Mutating an antibody Fv against a bacterial HIT domain-containing protein

The surface this Fv covers on its target, a bacterial HIT domain-containing protein, is mostly loop: an exposed glutamate, the edge of a nearby helix and a highly charged C-terminal stretch. Nothing here is measured; all structures and outcomes are computed.

Target sequence: MEGEVKRFELHPRLAADCFVAGHFELSLLLLMNDARYPWFILVPQRADVSEIHQLSGALRQQLMSESAAVSEALAVGFSADKINIAALGNVVPQLHVHHIARFRDDPAWPAPVWGKFPAIHYVDDAQLAVIQRLIAHLPPEMLDRA

Starting Fv: VH: EVQLQQSGPELVKPGASVKMSCKASGYTFTSYTIHWVKQKPGQGLEWIGYINILIDDLKYNEKFKGKATLTSDKSSSTAYMELSSLTSEDSAVYYCARGLLMTYWGQGTLVTVSA VL: DIVMTQSPATLSVTPGDRVSLSCRASQSIGTNLHWYRQKSHESPRLLIKYVSELQSGIPSRFSGSGSGSDFTLSINSVEPEDVGVYYCQNKKNGTITFGSGTKLEIK

Predicted starting complex, target first:
Amino acid sequence: MEGEVKRFELHPRLAADCFVAGHFELSLLLLMNDARYPWFILVPQRADVSEIHQLSGALRQQLMSESAAVSEALAVGFSADKINIAALGNVVPQLHVHHIARFRDDPAWPAPVWGKFPAIHYVDDAQLAVIQRLIAHLPPEMLDRA
Amino acid sequence: EVQLQQSGPELVKPGASVKMSCKASGYTFTSYTIHWVKQKPGQGLEWIGYINILIDDLKYNEKFKGKATLTSDKSSSTAYMELSSLTSEDSAVYYCARGLLMTYWGQGTLVTVSA
Amino acid sequence: DIVMTQSPATLSVTPGDRVSLSCRASQSIGTNLHWYRQKSHESPRLLIKYVSELQSGIPSRFSGSGSGSDFTLSINSVEPEDVGVYYCQNKKNGTITFGSGTKLEIK
């Protein structure tokens, strides 16, 4: 069989639940539509990747670099008490890595955010300010904005 | 310091091919996209395409599909562009540029197609 | 296919003048609009990104504005070193388009 490269496509559930902020060299950067937390997601732009170990060593290093940049931007830009990082693929198998700014007074503290409260959607384009706030704390020119 | 050093001028005949290089230094070559841009003498800038070396993703301006071929060599930190079936319309300066916003540019390679 | 039309094609000015360079997109492009300057015999240089954000090292006399399909680069008080050709650029769906260019000259 001749090698035909399958194109990367963002999973429909992620597209429906998130805003696209842009992309790094490897990953799409998404904002989860839940105004209770500054909650960003990295999705490596590789077809048929569901797990971190399926990425090459170089791609895993790049993913970690992008993850670290997002985490620092959350910590500094949103004054987070903690950053929660998780890859939970039971519903959406496409590899996606959550980065969630947590605060000691946030609604779910100290529990993980899953299964506690229904999402509160952003209104009146409020998500744009959250995205711009993160971008302001990323390394220069690292993100190609949507 | 980030540098993109392009290969020297080329004088070539119509119908031939030319392959030019863009050697990167001062950064991790595989972590940044390389763009290629054409500029005919006295004219504007025309985007040819990019290579995202990290994920092996290529994109061409439709006008340059079949004309330009973009490749890279990770071991030498060098991006390449090959132009095929040259005509006088291909006489131009060709730039490489790094990054999603083309912040760093090479000095250009002059290609002259002459009978 | 997005076409980026710049006007005027050539602008001749006296140092100290305030100038404005126009870039019009054939369709709405949001804020993914950037400005470059190319001096004679040099490579292009990024001046302004995302409509209005000055690139590091660019003098504050440069500014950008606009939205949708109509964009402007302004120079508050032109200096002799500002001569060159100015290009707007858009990126949409991975495809990059440069404008036709405006040549800025000193009288």

Binder residues are marked HC (heavy chain) or LC (light chain), and unmarked residues are the target's. Numbering is sequential along each chain.

At the start, HC Thr33 and HC Asn52 hydrogen-bond to Glu25, with HC Leu54 and HC Ile55 against Leu26. CDR-H3 and the light chain hold Glu141, Asp144 and Arg145.

1. HC S31G removes a serine that grazes Glu25 and Gln62, and HC I55W replaces an isoleucine that lies against Leu26 and Arg46, its backbone hydrogen-bonded to the latter. The variant ranks far lower than the start. No reliable pose emerges; the indole may be too bulky, but the two mutations cannot be separated here.

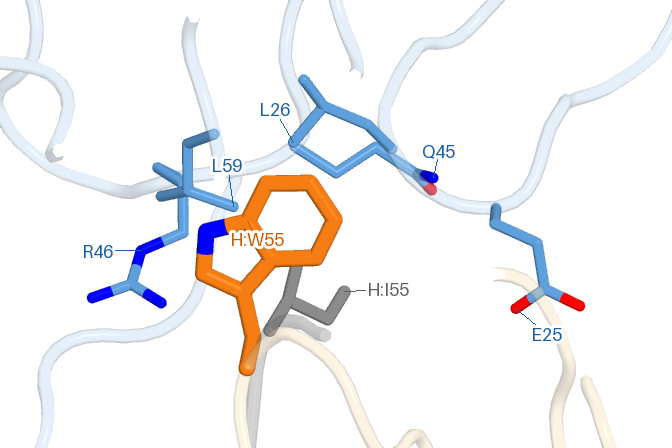
HC I55W on the earlier pose near Glu25, Leu26 and Arg46, with the old side chain gray, the new one orange and target residues blue. Only one of the repeated predictions is pictured each time, with dashes for its possible hydrogen bonds; the text follows the consensus of the predictions, so the two can differ.

2. HC T33S trims a threonine that bonds to Glu25 through both backbone and hydroxyl, while HC M102G removes a methionine with no steady target contact. The pair is predicted to be strongly deleterious, leaving the complex ill-defined. Since serine keeps the hydroxyl, looser loops are a plausible cause.

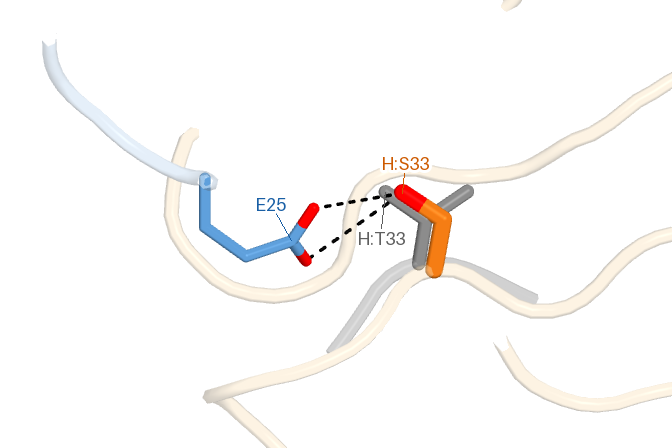
HC T33S beside Glu25.

3. LC K91R exchanges the lysine that rests on Asp144 and forms a salt bridge with it. This alone is computed to be highly unfavorable, with no dependable placement of the Fv. Charge is conserved, so the larger guanidinium group may fit poorly in the starting interface.

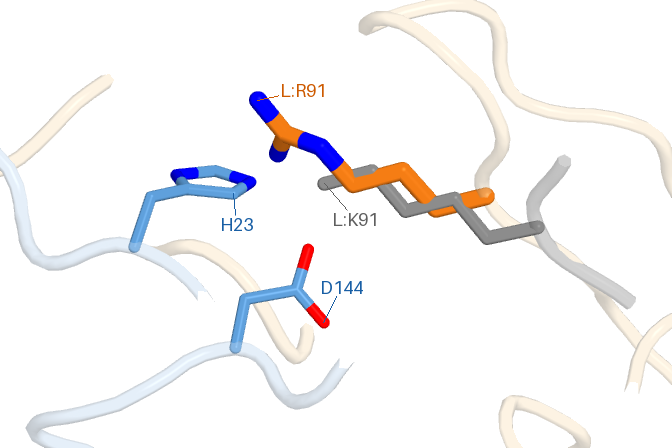
LC K91R with His23 and Asp144.

4. LC Y50V replaces the tyrosine that lies along Arg145 and hydrogen-bonds to its backbone. The variant ranks far worse, and its pose is uncertain. Valine offers neither a flat ring for the arginine nor a hydroxyl for its backbone, which probably explains the loss.

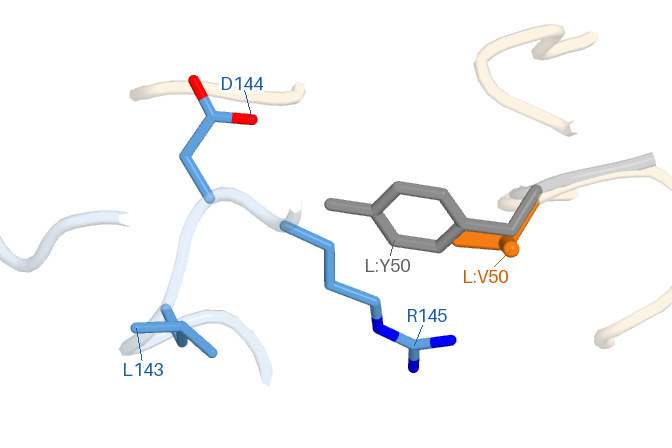
LC Y50V on the earlier pose, near Leu143, Asp144 and Arg145.

5. HC N52H, HC L54H, HC L101D and LC Y50A come together. The asparagine bonds to Glu25; HC Leu54 touches Glu25, Leu26, Leu59 and Gln62; HC Leu101 brushes Glu141; and the tyrosine holds Arg145. The set ranks far lower, without a credible pose. Losing the tyrosine could suffice, and an aspartate near Glu141 may add repulsion.

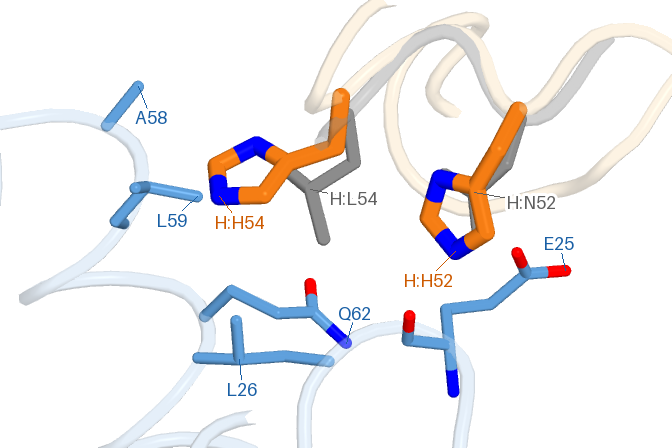
HC L54H and HC N52H on the earlier pose, near Glu25, Leu26, Leu59 and Gln62.

6. HC F29S changes a residue with no steady target contact, and HC L100Y a leucine lying against Glu25 and Asp144. The pair is predicted to be beneficial and becomes the running best. HC Tyr100 contacts His23, Leu143 and Asp144, and hydrogen-bonds to Glu25 and the backbone of Phe24 and Glu25. The HC Tyr32 backbone gains a bond to Glu25, while HC Thr33 loses its bonds there and HC Asn52 releases the Glu25 backbone. A long ring with a polar tip seems suited to bridging the two target loops, though HC F29S may contribute.

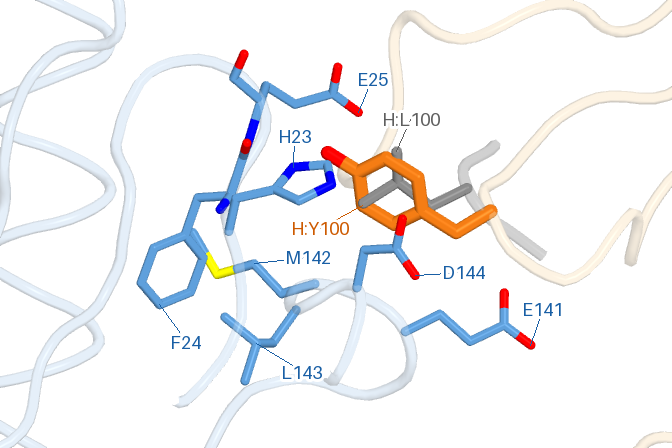
HC L100Y among His23, Phe24, Glu25, Leu143 and Asp144.

7. This variant combines HC Y32N, HC D56E, HC T103S and LC K91R. The tyrosine leans on Glu25 and bonds to it through its backbone, the aspartate has no steady partner, the threonine touches and hydrogen-bonds to Glu141, and the lysine pairs with Asp144. It ranks higher, and all four mutations carry forward. Those polar links survive, LC Arg91 also rests on Asp144, HC Thr33 regains Glu25 and HC Thr30 reaches Pro139. No single mutation can take the credit, but the cost of arginine in variant 3 appears to depend on its surroundings.

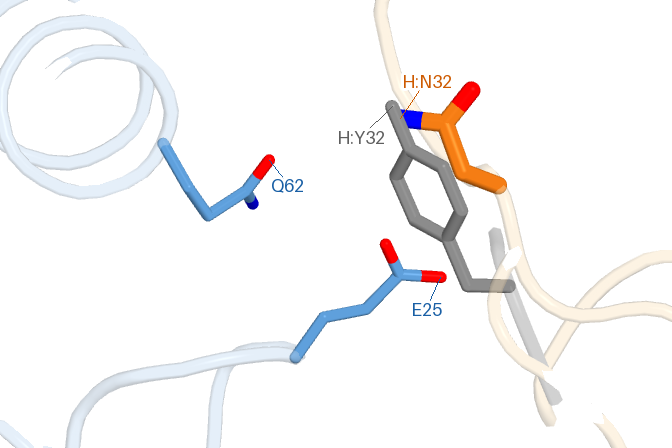
HC Y32N near Glu25 and Gln62.

8. HC I55R, HC Y100A, LC Y50N and LC R91K alter, respectively, contacts with Leu26, Leu59 and Gln62; with Phe24, Glu25 and Asp144; with Arg145; and with Asp144. The combination is computed to be very unfavorable and gives no convincing complex. Removing both rings while bringing a charge to the target's leucines is probably too much.

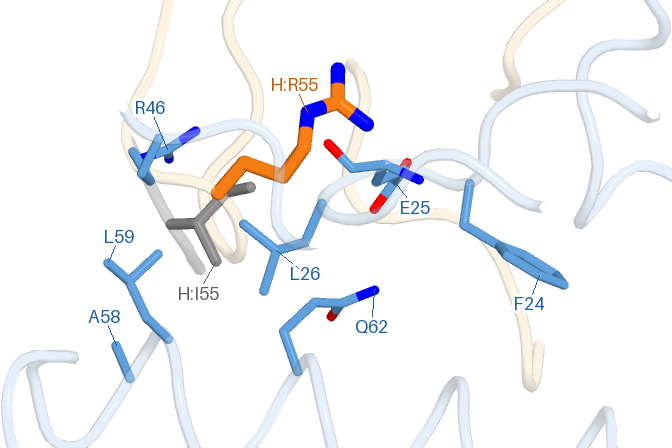
HC I55R on the earlier pose, near Leu26, Arg46, Leu59 and Gln62.

9. HC L54E replaces a leucine now resting on Gln61 and Gln62, and HC S103P a serine bonded to Glu141. The result ranks far worse than the running best, with its docking unresolved. Proline lacks the hydroxyl and may distort CDR-H3, although the glutamate could share the blame.

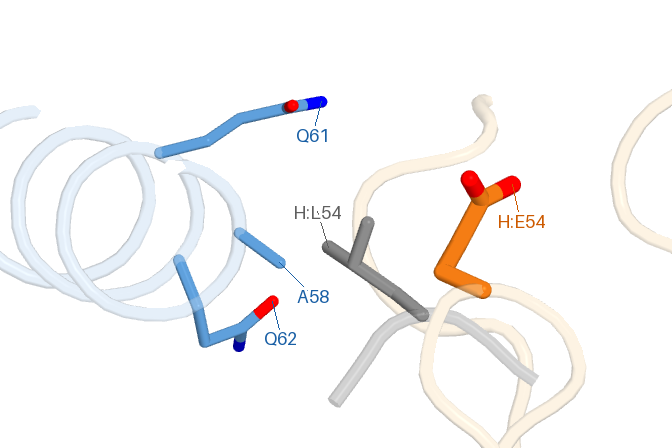
HC L54E on the earlier pose, beside Ala58, Gln61 and Gln62.

10. The mutations are HC S31I, HC I55L, HC D57G and LC N32G. The serine bonds to Glu25, the isoleucine covers Leu26, Leu59 and Gln62, the aspartate forms a salt bridge with Arg46, and the asparagine skims Asp144 and Arg145. This variant ranks lower. HC Leu55 keeps the patch, HC Ile31 meets Glu141 and LC Gln55 gains a bond to it, but neither glycine holds the target. Contacts from HC Thr30 to Pro139, HC Leu54 to Gln62 and HC Tyr100 to the Glu25 backbone also go. The missing salt bridge is one likely cost.

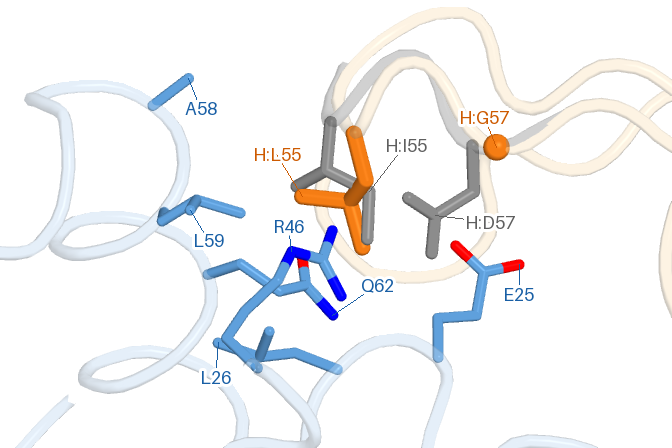
HC I55L and HC D57G with Leu26, Arg46, Leu59 and Gln62.

11. LC V51T changes a CDR-L2 valine that makes no lasting contact with the target. It is predicted to be neutral and is not kept. The similarly shaped threonine also stays clear, which presumably explains the indifference.

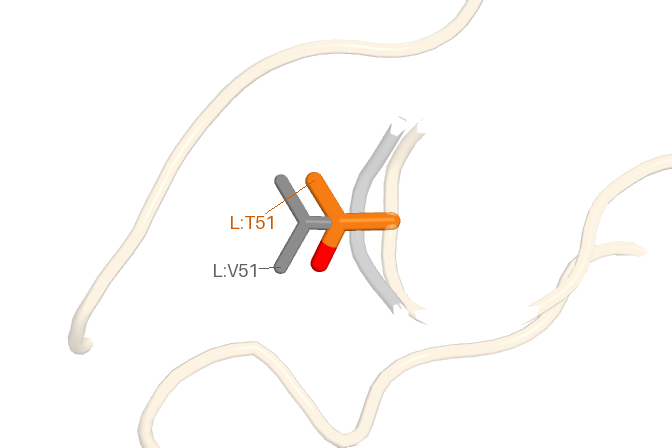
LC V51T, with no target residue close enough to draw.

12. HC L54K puts lysine where leucine lies on Gln61 and Gln62. The variant ranks about the same, so leucine stays. Lysine touches Gln62 and hydrogen-bonds to it, perhaps an even trade for the Gln61 contact on this polar helix face.

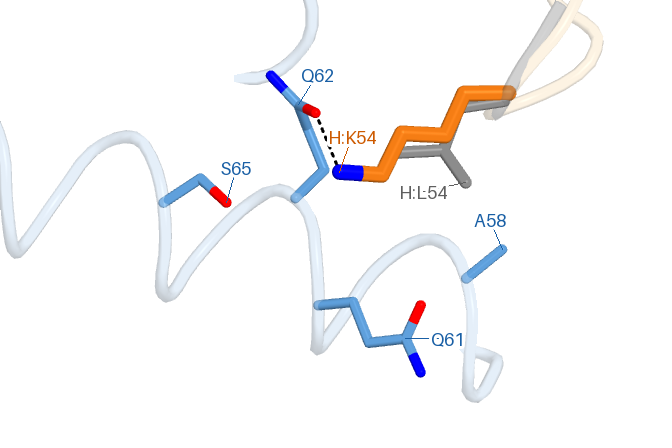
HC L54K near Ala58, Gln61, Gln62 and Ser65.

13. HC L54H presents histidine to the same two glutamines. The mutation is computed to be unfavorable. Histidine retains Gln62 and HC Ile55 gains Glu25, but HC Thr30 leaves Pro139, HC Thr33 loses its backbone bond to Glu25 and HC Tyr100 stops packing against Phe24. The rigid ring may nudge the heavy chain where a flexible side chain adapts.

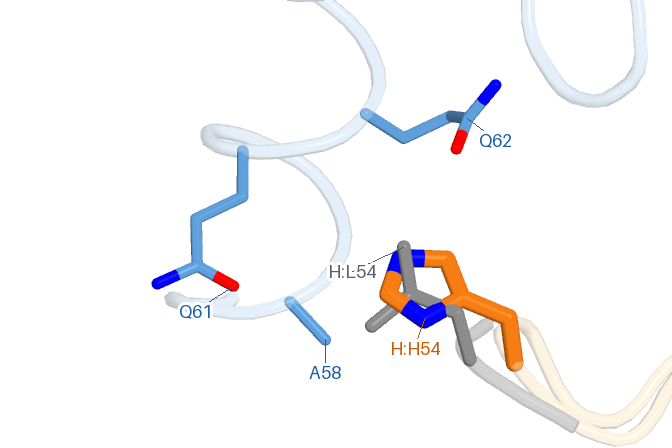
HC L54H beside Ala58, Gln61 and Gln62.

14. HC T30L, HC S31T and HC T33I accompany LC Y50K. HC Thr30 sits against Pro139 and Met142, HC Ser31 and HC Thr33 bond to Glu25, and the tyrosine holds Arg145. Together they are predicted to be severely deleterious, and no trustworthy pose remains. Loss of the tyrosine and of the HC Thr33 hydroxyl are both reasonable suspects.

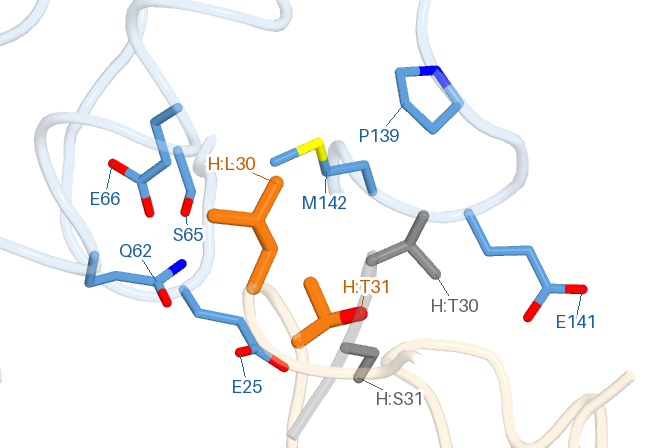
HC T30L and HC S31T on the earlier pose, near Glu25, Pro139, Glu141 and Met142.

15. HC L54M changes the leucine on Gln61 and Gln62, and HC Y100D the tyrosine spanning Phe24, Glu25 and Asp144. The variant ranks far lower and cannot be placed reliably. A short carboxylate between Glu25 and Asp144 would be expected to repel both, though the methionine's share is unknown.

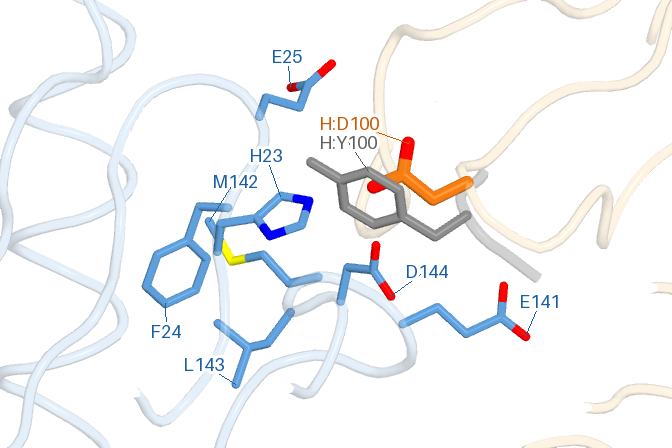
HC Y100D among Phe24, Glu25, Glu141 and Asp144.

16. HC N32A, HC N52Y and HC Y100F change residues that hydrogen-bond to Glu25, while LC N32R replaces a glancing contact with Asp144 and Arg145. This set is computed to be strongly unfavorable, with no well-defined pose. Losing the HC Asn52 amide and the HC Tyr100 hydroxyl may leave Glu25 short of donors.

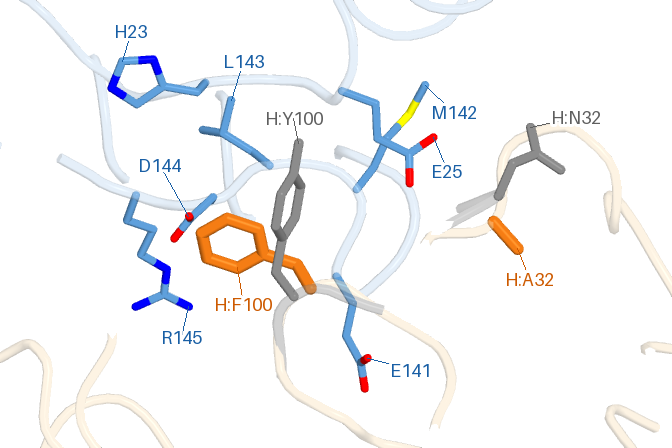
HC Y100F and HC N32A on the earlier pose, near His23, Glu25 and Asp144.

17. HC S31G, on its own, removes the serine hydroxyl bonded to Glu25. The variant ranks better and becomes the running best. Glycine only grazes Glu25, but HC Ser29 now meets Pro139 and bonds to the Pro140 backbone, while HC Thr30 trades Pro139 for a bond to the Glu141 backbone. HC Leu54 loses Gln62, and HC Tyr100 its bond to Phe24. Glycine probably lets CDR-H1 settle against the C-terminal stretch, suggesting that variant 1 suffers from its tryptophan or its different background.

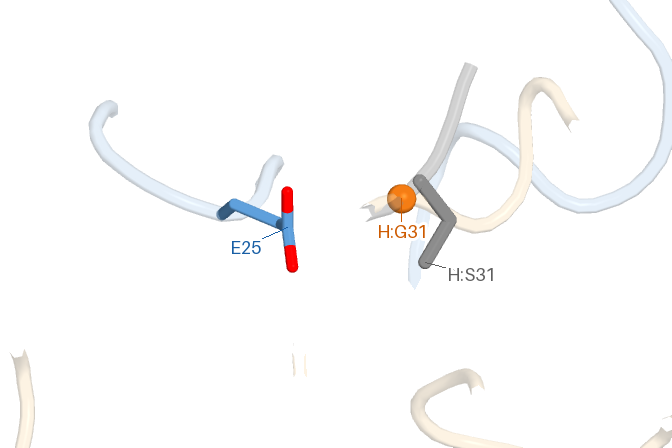
HC S31G beside Glu25.

The overall best is variant 17, which ranks far higher than the start and has a confidently predicted interface. It carries HC F29S, HC S31G, HC Y32N, HC D56E, HC L100Y, HC T103S and LC K91R.

Final Fv: VH: EVQLQQSGPELVKPGASVKMSCKASGYTSTGNTIHWVKQKPGQGLEWIGYINILIEDLKYNEKFKGKATLTSDKSSSTAYMELSSLTSEDSAVYYCARGYLMSYWGQGTLVTVSA VL: DIVMTQSPATLSVTPGDRVSLSCRASQSIGTNLHWYRQKSHESPRLLIKYVSELQSGIPSRFSGSGSGSDFTLSINSVEPEDVGVYYCQNRKNGTITFGSGTKLEIK

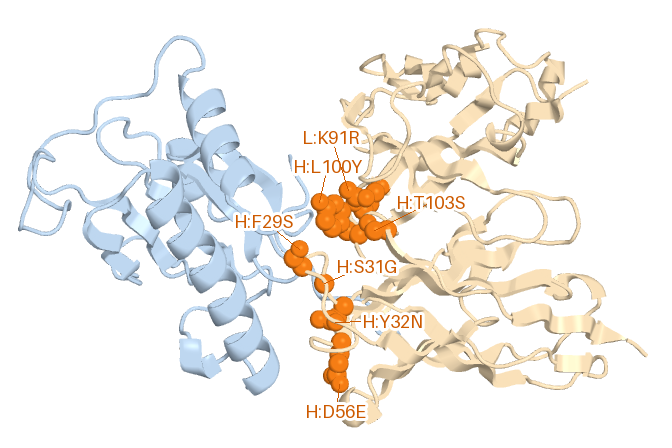
The whole final complex, target pale blue and binder pale orange, with side chains that differ from the start as orange spheres.

The predictions favor hydrogen-bond donors around Glu25, supplied by HC Thr33, HC Asn52 and the HC Asn32 backbone. Beside them, aliphatic HC Ile55 covers Leu26 and Leu59, and acidic HC Asp57 pairs with Arg46. Small residues at HC 29 to 31 appear to bring CDR-H1 onto Pro139 through Glu141.

Along the C-terminal stretch, they favor tyrosines and complementary charges. HC Tyr100 ends up against Glu141, Leu143 and Asp144, bonded to the Leu143 backbone. LC Tyr50, whose importance a single mutation supports, holds Arg145 with LC Glu53. LC Arg91 pairs with Asp144, and Glu141 takes LC Lys49, LC Gln55 and HC Ser103.

Lysine at HC 54 and threonine at LC 51 are predicted to be tolerated. The predictions argue against histidine at HC 54 and against losing LC Tyr50. Less directly, from combined mutations, they discourage replacing HC Tyr100, putting bulk or charge at HC 55, and adding acids opposite the target's carboxylates.